Scientist: The target is a bacterial Immunity protein 63 domain-containing protein: MARKIDAPIEFLPAIGRSPYDAEPHVEIRNGELFYVVVERGKEIRRDKAVDLDDLLYLIFKTITFDMACRYLIRLGTDSTDQRSIIFSKQEELLGILNEEWKLLVQVEHAEV

The starting nanobody, numbered sequentially along its chain, is: EVQLVESGGGLVQAGGSLRLSCVASGIDVYFSILAWYRQPPGNERDWVATITFSGTDYADSVKGRFTVSRDNAKNTLYLQMNSLEPEDTATYYCWDFFRGIWGQGTLVTVSS

Co-folded model of the target and the binder:
């Protein structure tokens, strides 16, 4: 999956507790899946995933958002609609991985 | 309060190397979208490089010569500049995308 959108494999979240305070990771707890982000030793984000596909969606939604921001910065545009550019690029990247994920994130973007 | 403080600039001969540092406070560099920009004398600021959780990106003019990196323990962003050319002469700034915050800059002068 990461190779389809040229995402570096080393930035995929670790399974279990992260050995670094700032890296995202995956936790399995009482049969439930969580995507967890720790910053400076403090947990700042915890998303419950209902199954593996949902967990992968949460992971790649985060990765593709970050890639979309890098894309915007590389363009060097002074566009007044930076959010639209980021959202459109993120949707494109997710769609390469999974068309249903593209549709899901498009709904989330429309609710903003 | 979020602050970015650049250092490491100076005078260097063409073909030489410098490493710039940007020490951050009030943010976590690992989860930030951070970039280097430069402003040649009498010109606009130009994008140089971006580093995020998911990867790095470079302007074509510096690709292969410059490397952006970070040290999460020191909360510091770096720009390693090799094979410097007189056209690299500029004030170099680090920048935080989400907060729109600039450092004060560090001057790099490359003599022929």
């Amino acid at each position: 999956m990461a190779r389809k959108i040229d995402a570096p494999i080393e930035f995929l979240p670790a399974i279990g507790r992260s050995p670094y305070d700032a890296e995202p990771h995956v936790e399995i707890r009482n049969g439930e899946l969580f995507y967890v982000v720790v910053e400076r030793g403090k947990e700042i984000r915890r998303d419950k995933a209902v199954d593996l596909d949902d967990l992968l969606y949460l992971i790649f939604k985060t990765i593709t958002f970050d890639m979309a921001c890098r894309y915007l910065i590389r363009l060097g545009t002074d566009s007044t609609d930076q959010r639209s550019i980021i959202f459109s690029k993120q949707e494109e990247l997710l769609g390469i991985l999974n068309e249903e994920w593209k549709l899901l994130v498009q709904v989330e973007h429309a609710e903003v | 309060e979020v602050q970015l403080v650049e250092s490491g600039g100076g005078l260097v001969q063409a073909g030489g190397s410098l490493r710039l540092s940007c020490v951050a406070s009030g943010i976590d560099v690992y989860f930030s979208i951070l970039a280097w920009y430069r402003q040649p004398p009498g010109n606009e600021r130009d994008w140089v490089a971006t580093i995020t959780f998911s990867g790095t990106d470079y302007a074509d003019s510096v690709k292969g010569r410059f490397t952006v990196s970070r040290d999460n323990a020191k909360n510091t962003l770096y720009l390693q500049m090799n094979s410097l050319e007189p056209e690299d002469t500029a004030t170099y700034y680090c920048w935080d995308f989400f907060r729109g915050i600039w450092g004060q800059g560090t001057l790099v002068t490359v003599s022929s």

Colleague: Every structure and binding outcome here is computed, not measured.

Scientist: I need a binder at least as good as the starting design. Is S to T at position 54 predicted to clear that bar?

Colleague: No, it falls short. In the binder's CDR2 loop, S54 hydrogen-bonds to the target's D66 and R70. Threonine keeps the hydroxyl and adds a methyl, but the variant has no reliable pose to show what that disturbs.

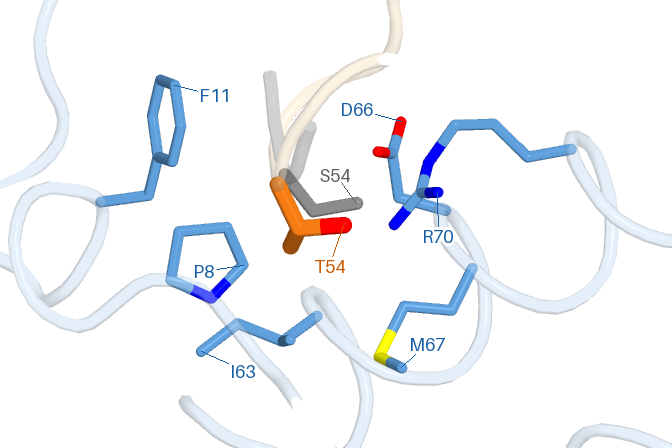
S to T at position 54, overlaid on the earlier pose near the target's D66 and R70, with the old side chain gray, the new one orange and target residues blue. Throughout, dashed lines are the polar contacts of just the one model drawn; only those that persist from model to model count as bonds in the text.

Scientist: Does Y to F at position 30 improve predicted binding?

Colleague: No, it is a large regression. Y30, in CDR1, rests against the target's A22 and E23. Phenylalanine lacks only the hydroxyl, yet no convincing complex emerges, and those contacts don't explain why.

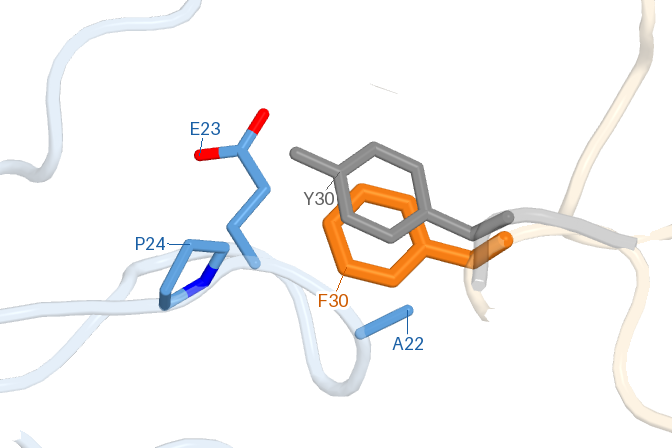
Y to F at position 30, overlaid on the earlier pose beside the target's A22, E23 and P24.

Scientist: True or false: combining D to T at position 28, Y to F at position 30 and S to T at position 54 weakens predicted binding.

Colleague: False, it becomes stronger, and this is now the working design. In CDR1, D28 sits close to the target's similarly charged E39, whereas neutral T28 only grazes E39 and R40. F30 has little contact with A22 and E23. T54 keeps the hydrogen bonds to D66 and R70 and adds packing against the target's I63 and M67. Relieving charge repulsion may help, but the edit at 28 is not tested alone, and the other two each lose separately, so the credit belongs to the combination.

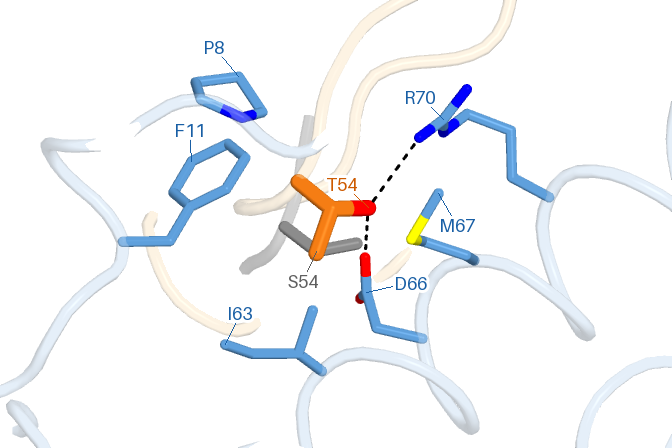
S to T at position 54, among the target's I63, D66, M67 and R70.

Scientist: Are T to D at position 28, I to F at position 33 and T to S at position 54 together predicted to strengthen or weaken binding?

Colleague: To weaken it greatly, with no dependable pose. The edits restore the negative charge near the target's E39, remove the methyl near I63 and M67, and put a bulky ring where CDR1's I33 meets the target's C69. Any of these could contribute.

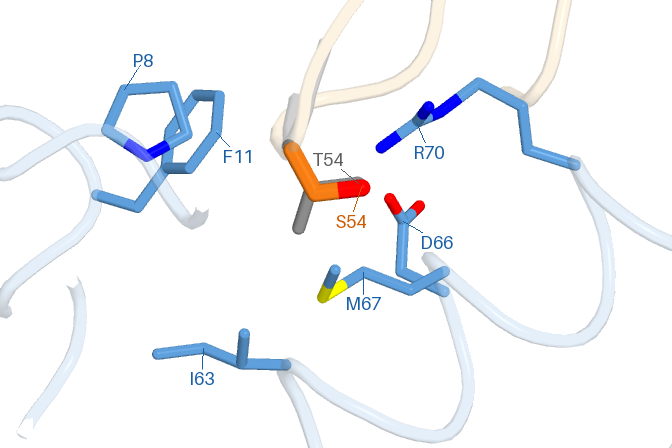
T to S at position 54, overlaid on the earlier pose near the target's I63, D66, M67 and R70.

Scientist: Does F to Y at position 98 favor binding or disfavor it?

Colleague: The prediction disfavors it. Either ring at this CDR3 position lies against the target's F65. Elsewhere, though, the binder's I27 loses its backbone hydrogen bond to the target's R40, and its F31 loses contact with A22 and E23. The added hydroxyl may shift how the binder sits.

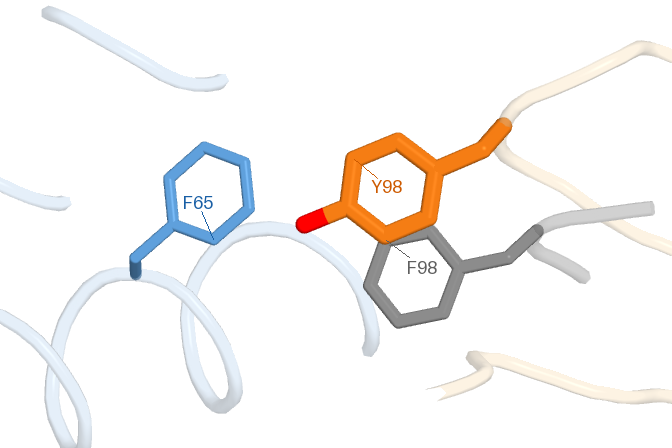
F to Y at position 98, beside the target's F65.

Scientist: Take T to P at position 28, D to K at position 57 and Y to F at position 58. Is that variant predicted to at least match the working design?

Colleague: No, it falls far short and has no trustworthy pose. CDR2's D57 forms a salt bridge with the target's R74 and touches R70, so lysine would bring positive charge to a positive patch. Proline also constrains CDR1, while Y58 bonds to R74 through its backbone, which phenylalanine retains. Charge reversal is a plausible cause, though it isn't isolated.

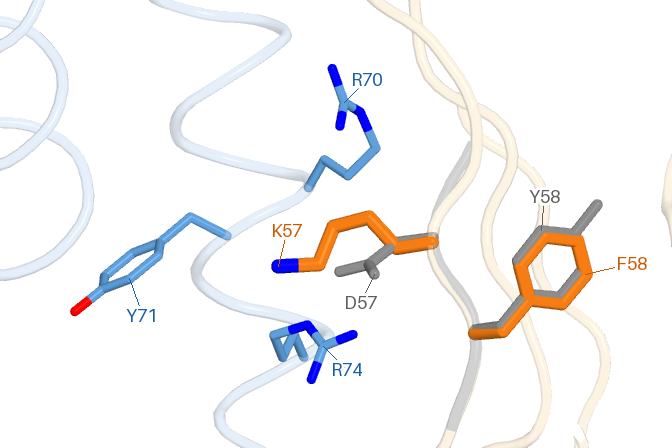
D to K at position 57 and Y to F at position 58, overlaid on the earlier pose near the target's R70, Y71 and R74.

Scientist: Is T to W at position 28 a predicted improvement?

Colleague: No, a severe regression. T28 only brushes the target's E39 and R40, and tryptophan yields no reliable complex. Light contact apparently doesn't mean there is a pocket for a large ring to fill.

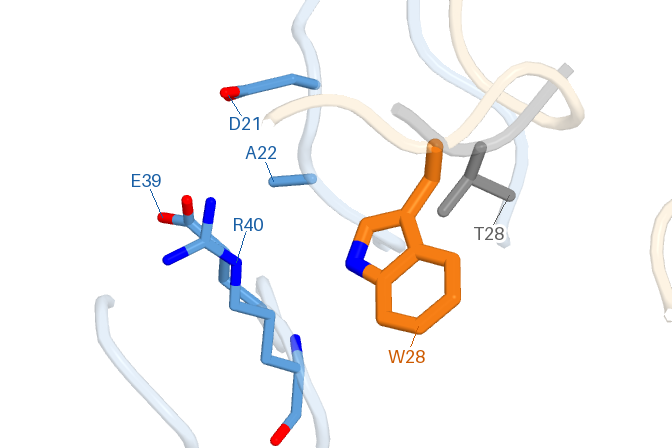
T to W at position 28, near the target's D21, A22, E39 and R40.

Scientist: True or false: T to V at position 50 makes the modelled binder weaker.

Colleague: True, much weaker, and its placement becomes uncertain. T50, in CDR2, lies against the target's R70 and I73. Valine has nearly the same shape but no hydroxyl. That group may support the binder's own structure, since the target contacts don't explain the loss.

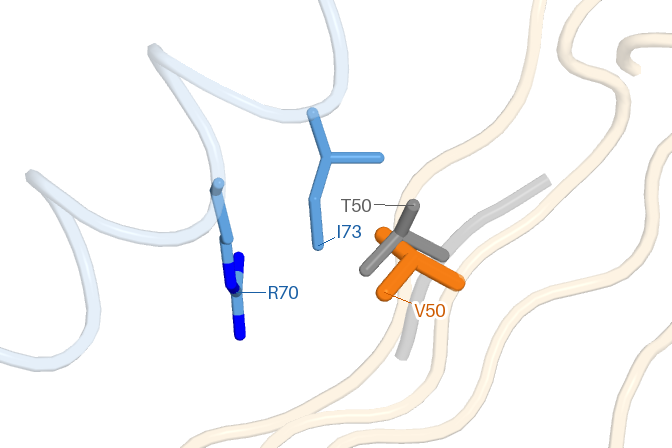
T to V at position 50, beside the target's R70 and I73.

Scientist: Is T to Q at position 52 expected to strengthen or weaken binding?

Colleague: To weaken it sharply. CDR2's T52 hydrogen-bonds to the target's D66 and R70 at close range. Glutamine is polar too, but no credible pose results, perhaps because it is too long for the space.

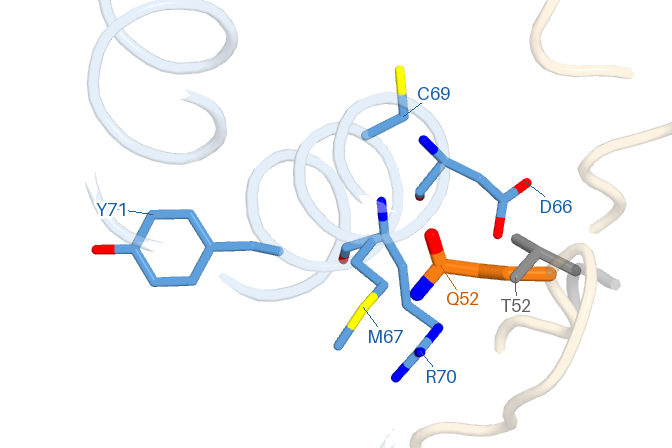
T to Q at position 52, overlaid on the earlier pose near the target's D66, C69 and R70.

Scientist: Do the predictions favor T to A at position 54, or disfavor it?

Colleague: They strongly disfavor it, leaving no settled pose. Alanine has no hydroxyl to offer the target's D66 and R70, and less bulk for I63 and M67. The position seems to need that polar group.

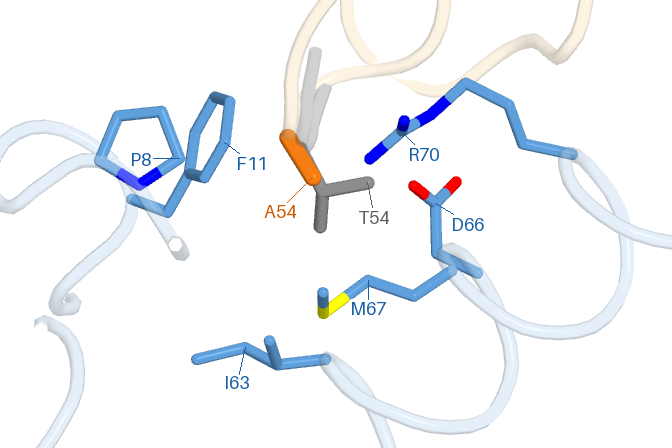
T to A at position 54, overlaid on the earlier pose near the target's I63, D66, M67 and R70.

Scientist: With the working design as the bar, is F to R at position 98 predicted to clear it?

Colleague: Yes, it surpasses it and becomes the working design. Unlike the ring, R98 scarcely reaches the target's F65. The gains lie in CDR2, where T56 forms a backbone hydrogen bond and D57 a salt bridge to the target's R70. Meanwhile the binder's T50 loses packing on R70, T52 its hydrogen bond to R70, and I27 its bond to R40. The benefit may be indirect, through a different seating against R70.

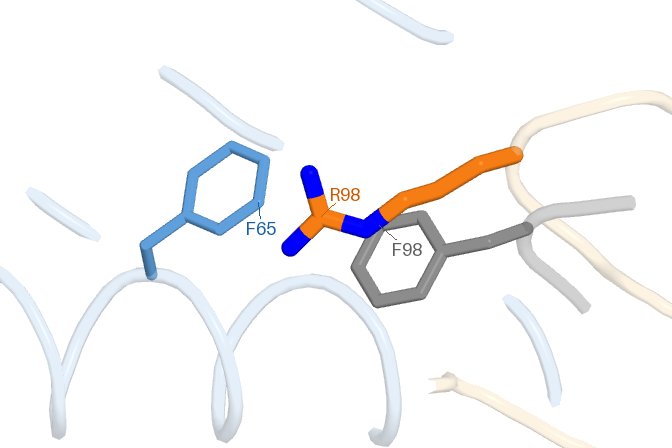
F to R at position 98, near the target's F65.

Scientist: Do T to Q at position 50, T to S at position 54 and D to N at position 57 together improve predicted binding?

Colleague: No, they are a major regression, without a dependable pose. Glutamine lengthens a side chain close to the target's R70 and I73. Serine trims T54, now nestled against the target's F11, I63 and M67. Asparagine removes the charge that pairs with R70 and R74. This variant can't apportion the damage.

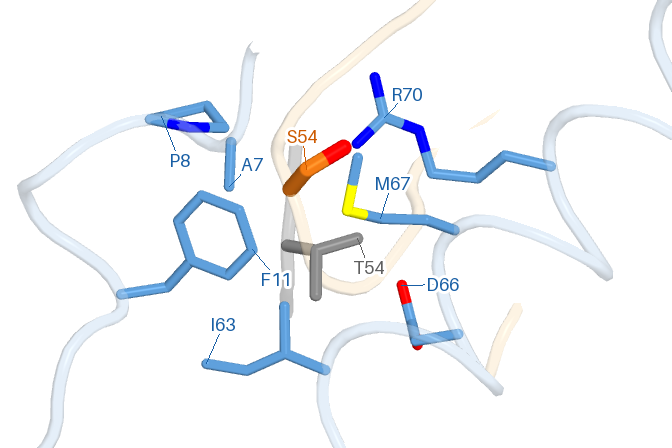
T to S at position 54, overlaid on the earlier pose near the target's F11, I63, D66, M67 and R70.

Scientist: True or false: T to S at position 52 weakens predicted binding.

Colleague: False, it strengthens it, and the edit joins the working design. S52 keeps the hydrogen bond to the target's D66 and the packing against R70, but no longer presses on D66. Along with the glutamine result, this suggests a tight spot best suited to a small hydroxyl side chain.

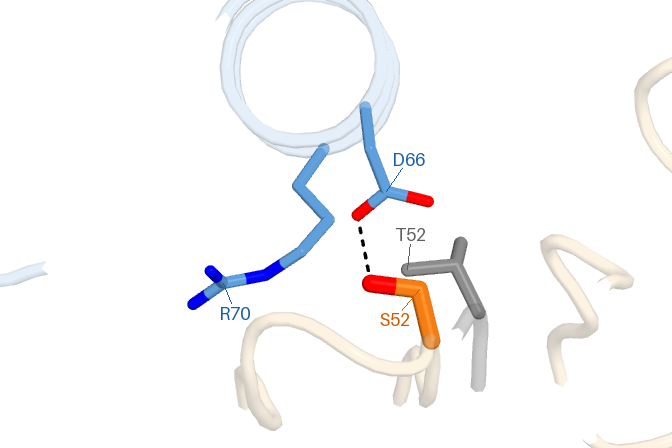
T to S at position 52, beside the target's D66 and R70.

Scientist: Is G to S at position 55 predicted to strengthen or weaken binding?

Colleague: To weaken it greatly, with no reliable complex. G55 makes only glancing contact with the target's R70. Glycine allows backbone angles that other residues resist, so serine may distort the CDR2 turn that presents its neighbors to the target.

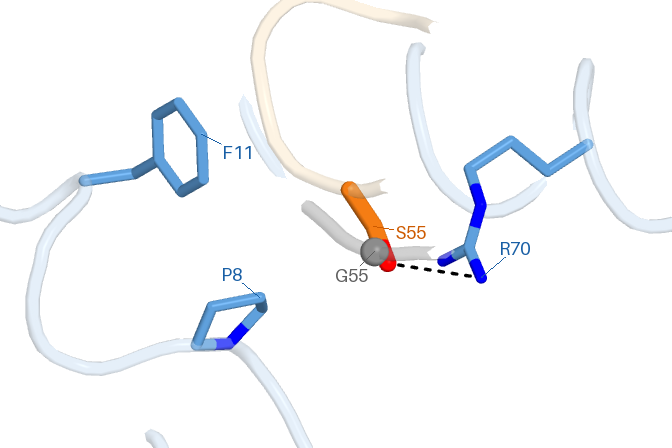
G to S at position 55, near the target's P8, F11 and R70.

Scientist: Does D to N at position 57, on its own, favor or disfavor binding?

Colleague: The prediction heavily disfavors it, and the pose becomes uncertain. Asparagine is about the same size as aspartate but cannot form salt bridges with the target's R70 and R74. That points to the negative charge itself as important.

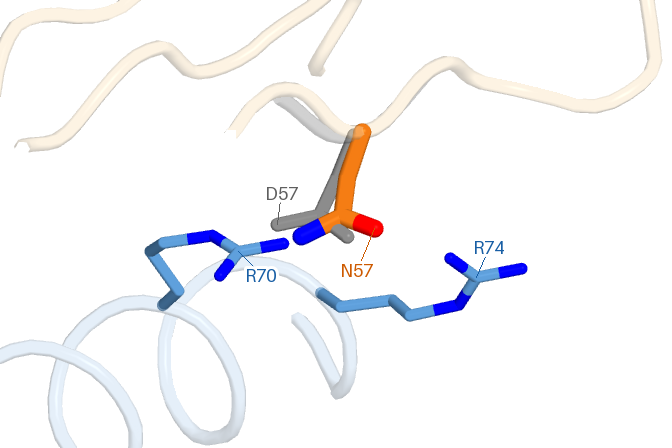
D to N at position 57, overlaid on the earlier pose beside the target's R70 and R74.

Scientist: Is W to F at position 95 expected to be at least as good as the working design?

Colleague: No, it falls far short and finds no convincing pose. W95, at the base of CDR3, lies against the target's I73. A smaller ring may cover that hydrophobic side chain less well, or give the binder's loop less support.

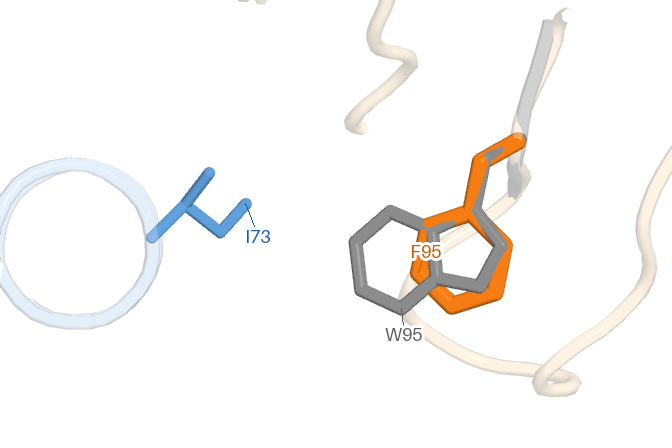
W to F at position 95, overlaid on the earlier pose beside the target's I73.

Scientist: Does R to N at position 99 improve predicted binding?

Colleague: No, it is about the same. Neither side chain at this CDR3 position makes lasting contact with the target, which probably explains the tolerance. The working design keeps R99.

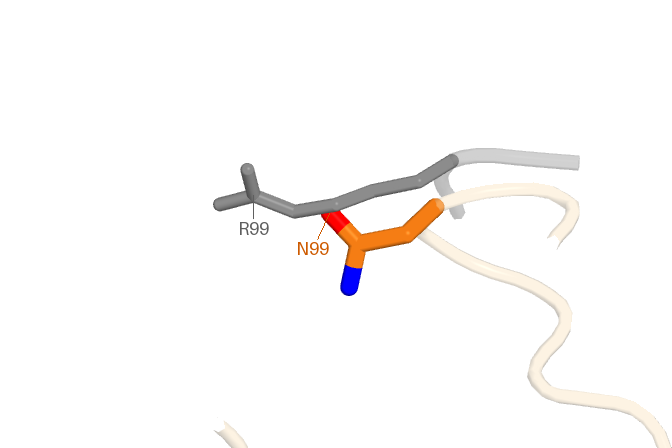
R to N at position 99, with no target residue close enough to be drawn.

Scientist: True or false: D to W at position 57 makes the modelled binder weaker.

Colleague: True, far weaker, with no trustworthy pose. An aromatic ring can stack against arginine, but here that apparently cannot replace the salt bridges to the target's R70 and R74. As with asparagine, the negative charge is gone.

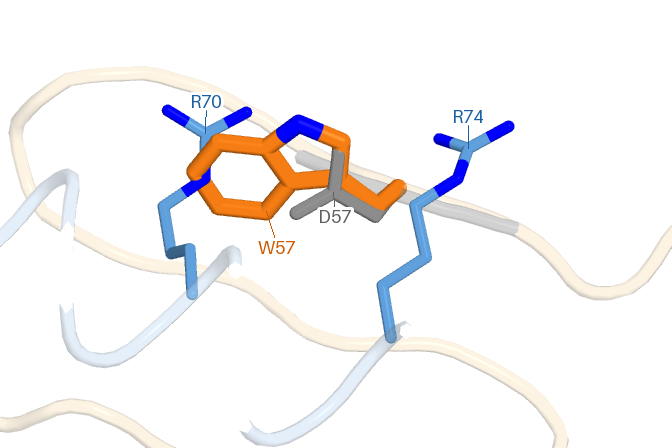
D to W at position 57, overlaid on the earlier pose beside the target's R70 and R74.

Scientist: Is F to Y at position 53 predicted to strengthen or weaken binding?

Colleague: Neither; predicted binding stays about the same. CDR2's F53 sits against the target's F11, T62, I63 and D66. Tyrosine keeps only the D66 contact, while the binder's T50 regains packing on R70, which may compensate. F53 stays.

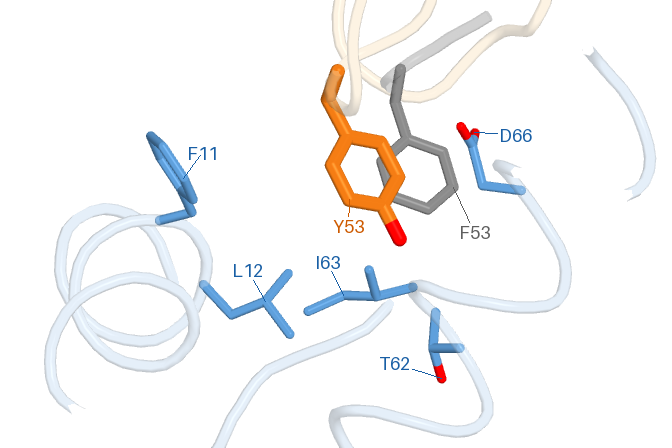
F to Y at position 53, near the target's F11, T62, I63 and D66.

Scientist: Which design is best overall?

Colleague: The one carrying T28, F30, S52, T54 and R98. It is predicted to bind far better than the starting design, although its modelled interface is only moderately confident.

Its sequence is: EVQLVESGGGLVQAGGSLRLSCVASGITVFFSILAWYRQPPGNERDWVATISFTGTDYADSVKGRFTVSRDNAKNTLYLQMNSLEPEDTATYYCWDFRRGIWGQGTLVTVSS

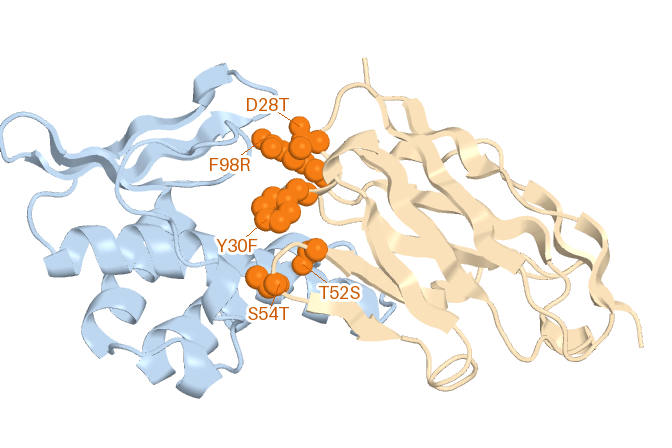
The whole final complex, with the target pale blue, the binder pale orange and the side chains that differ from the start as orange spheres.

Scientist: What does this target want from a binder?

Colleague: The predictions favor a closely fitted CDR2 against the target's helical D66, R70 and R74. That means a small hydroxyl side chain at binder position 52, threonine at 54 in the final combination, glycine at 55 and a negative charge at 57, with T56's backbone also bonding to R70.

Hydrophobic packing surrounds that polar center. The binder's W47, T50, W95 and F97 cover the target's I73, and F97 also reaches C69, L72 and I86. The binder's F30 and F53 meet the target's F11, I33 meets C69, and F31 lies over A22, E23 and P24. Of these, 30 and 53 are tested only with aromatic rings, and 31, 47 and 97 are never varied. At 98, arginine is favored over phenylalanine or tyrosine, despite little direct contact.

The predictions argue against removing the charge at 57, losing the hydroxyl at 50 or 54, enlarging 52 or 55, shrinking W95, or placing tryptophan at 28. Context matters too: edits that are disfavored alone can belong to a favored combination.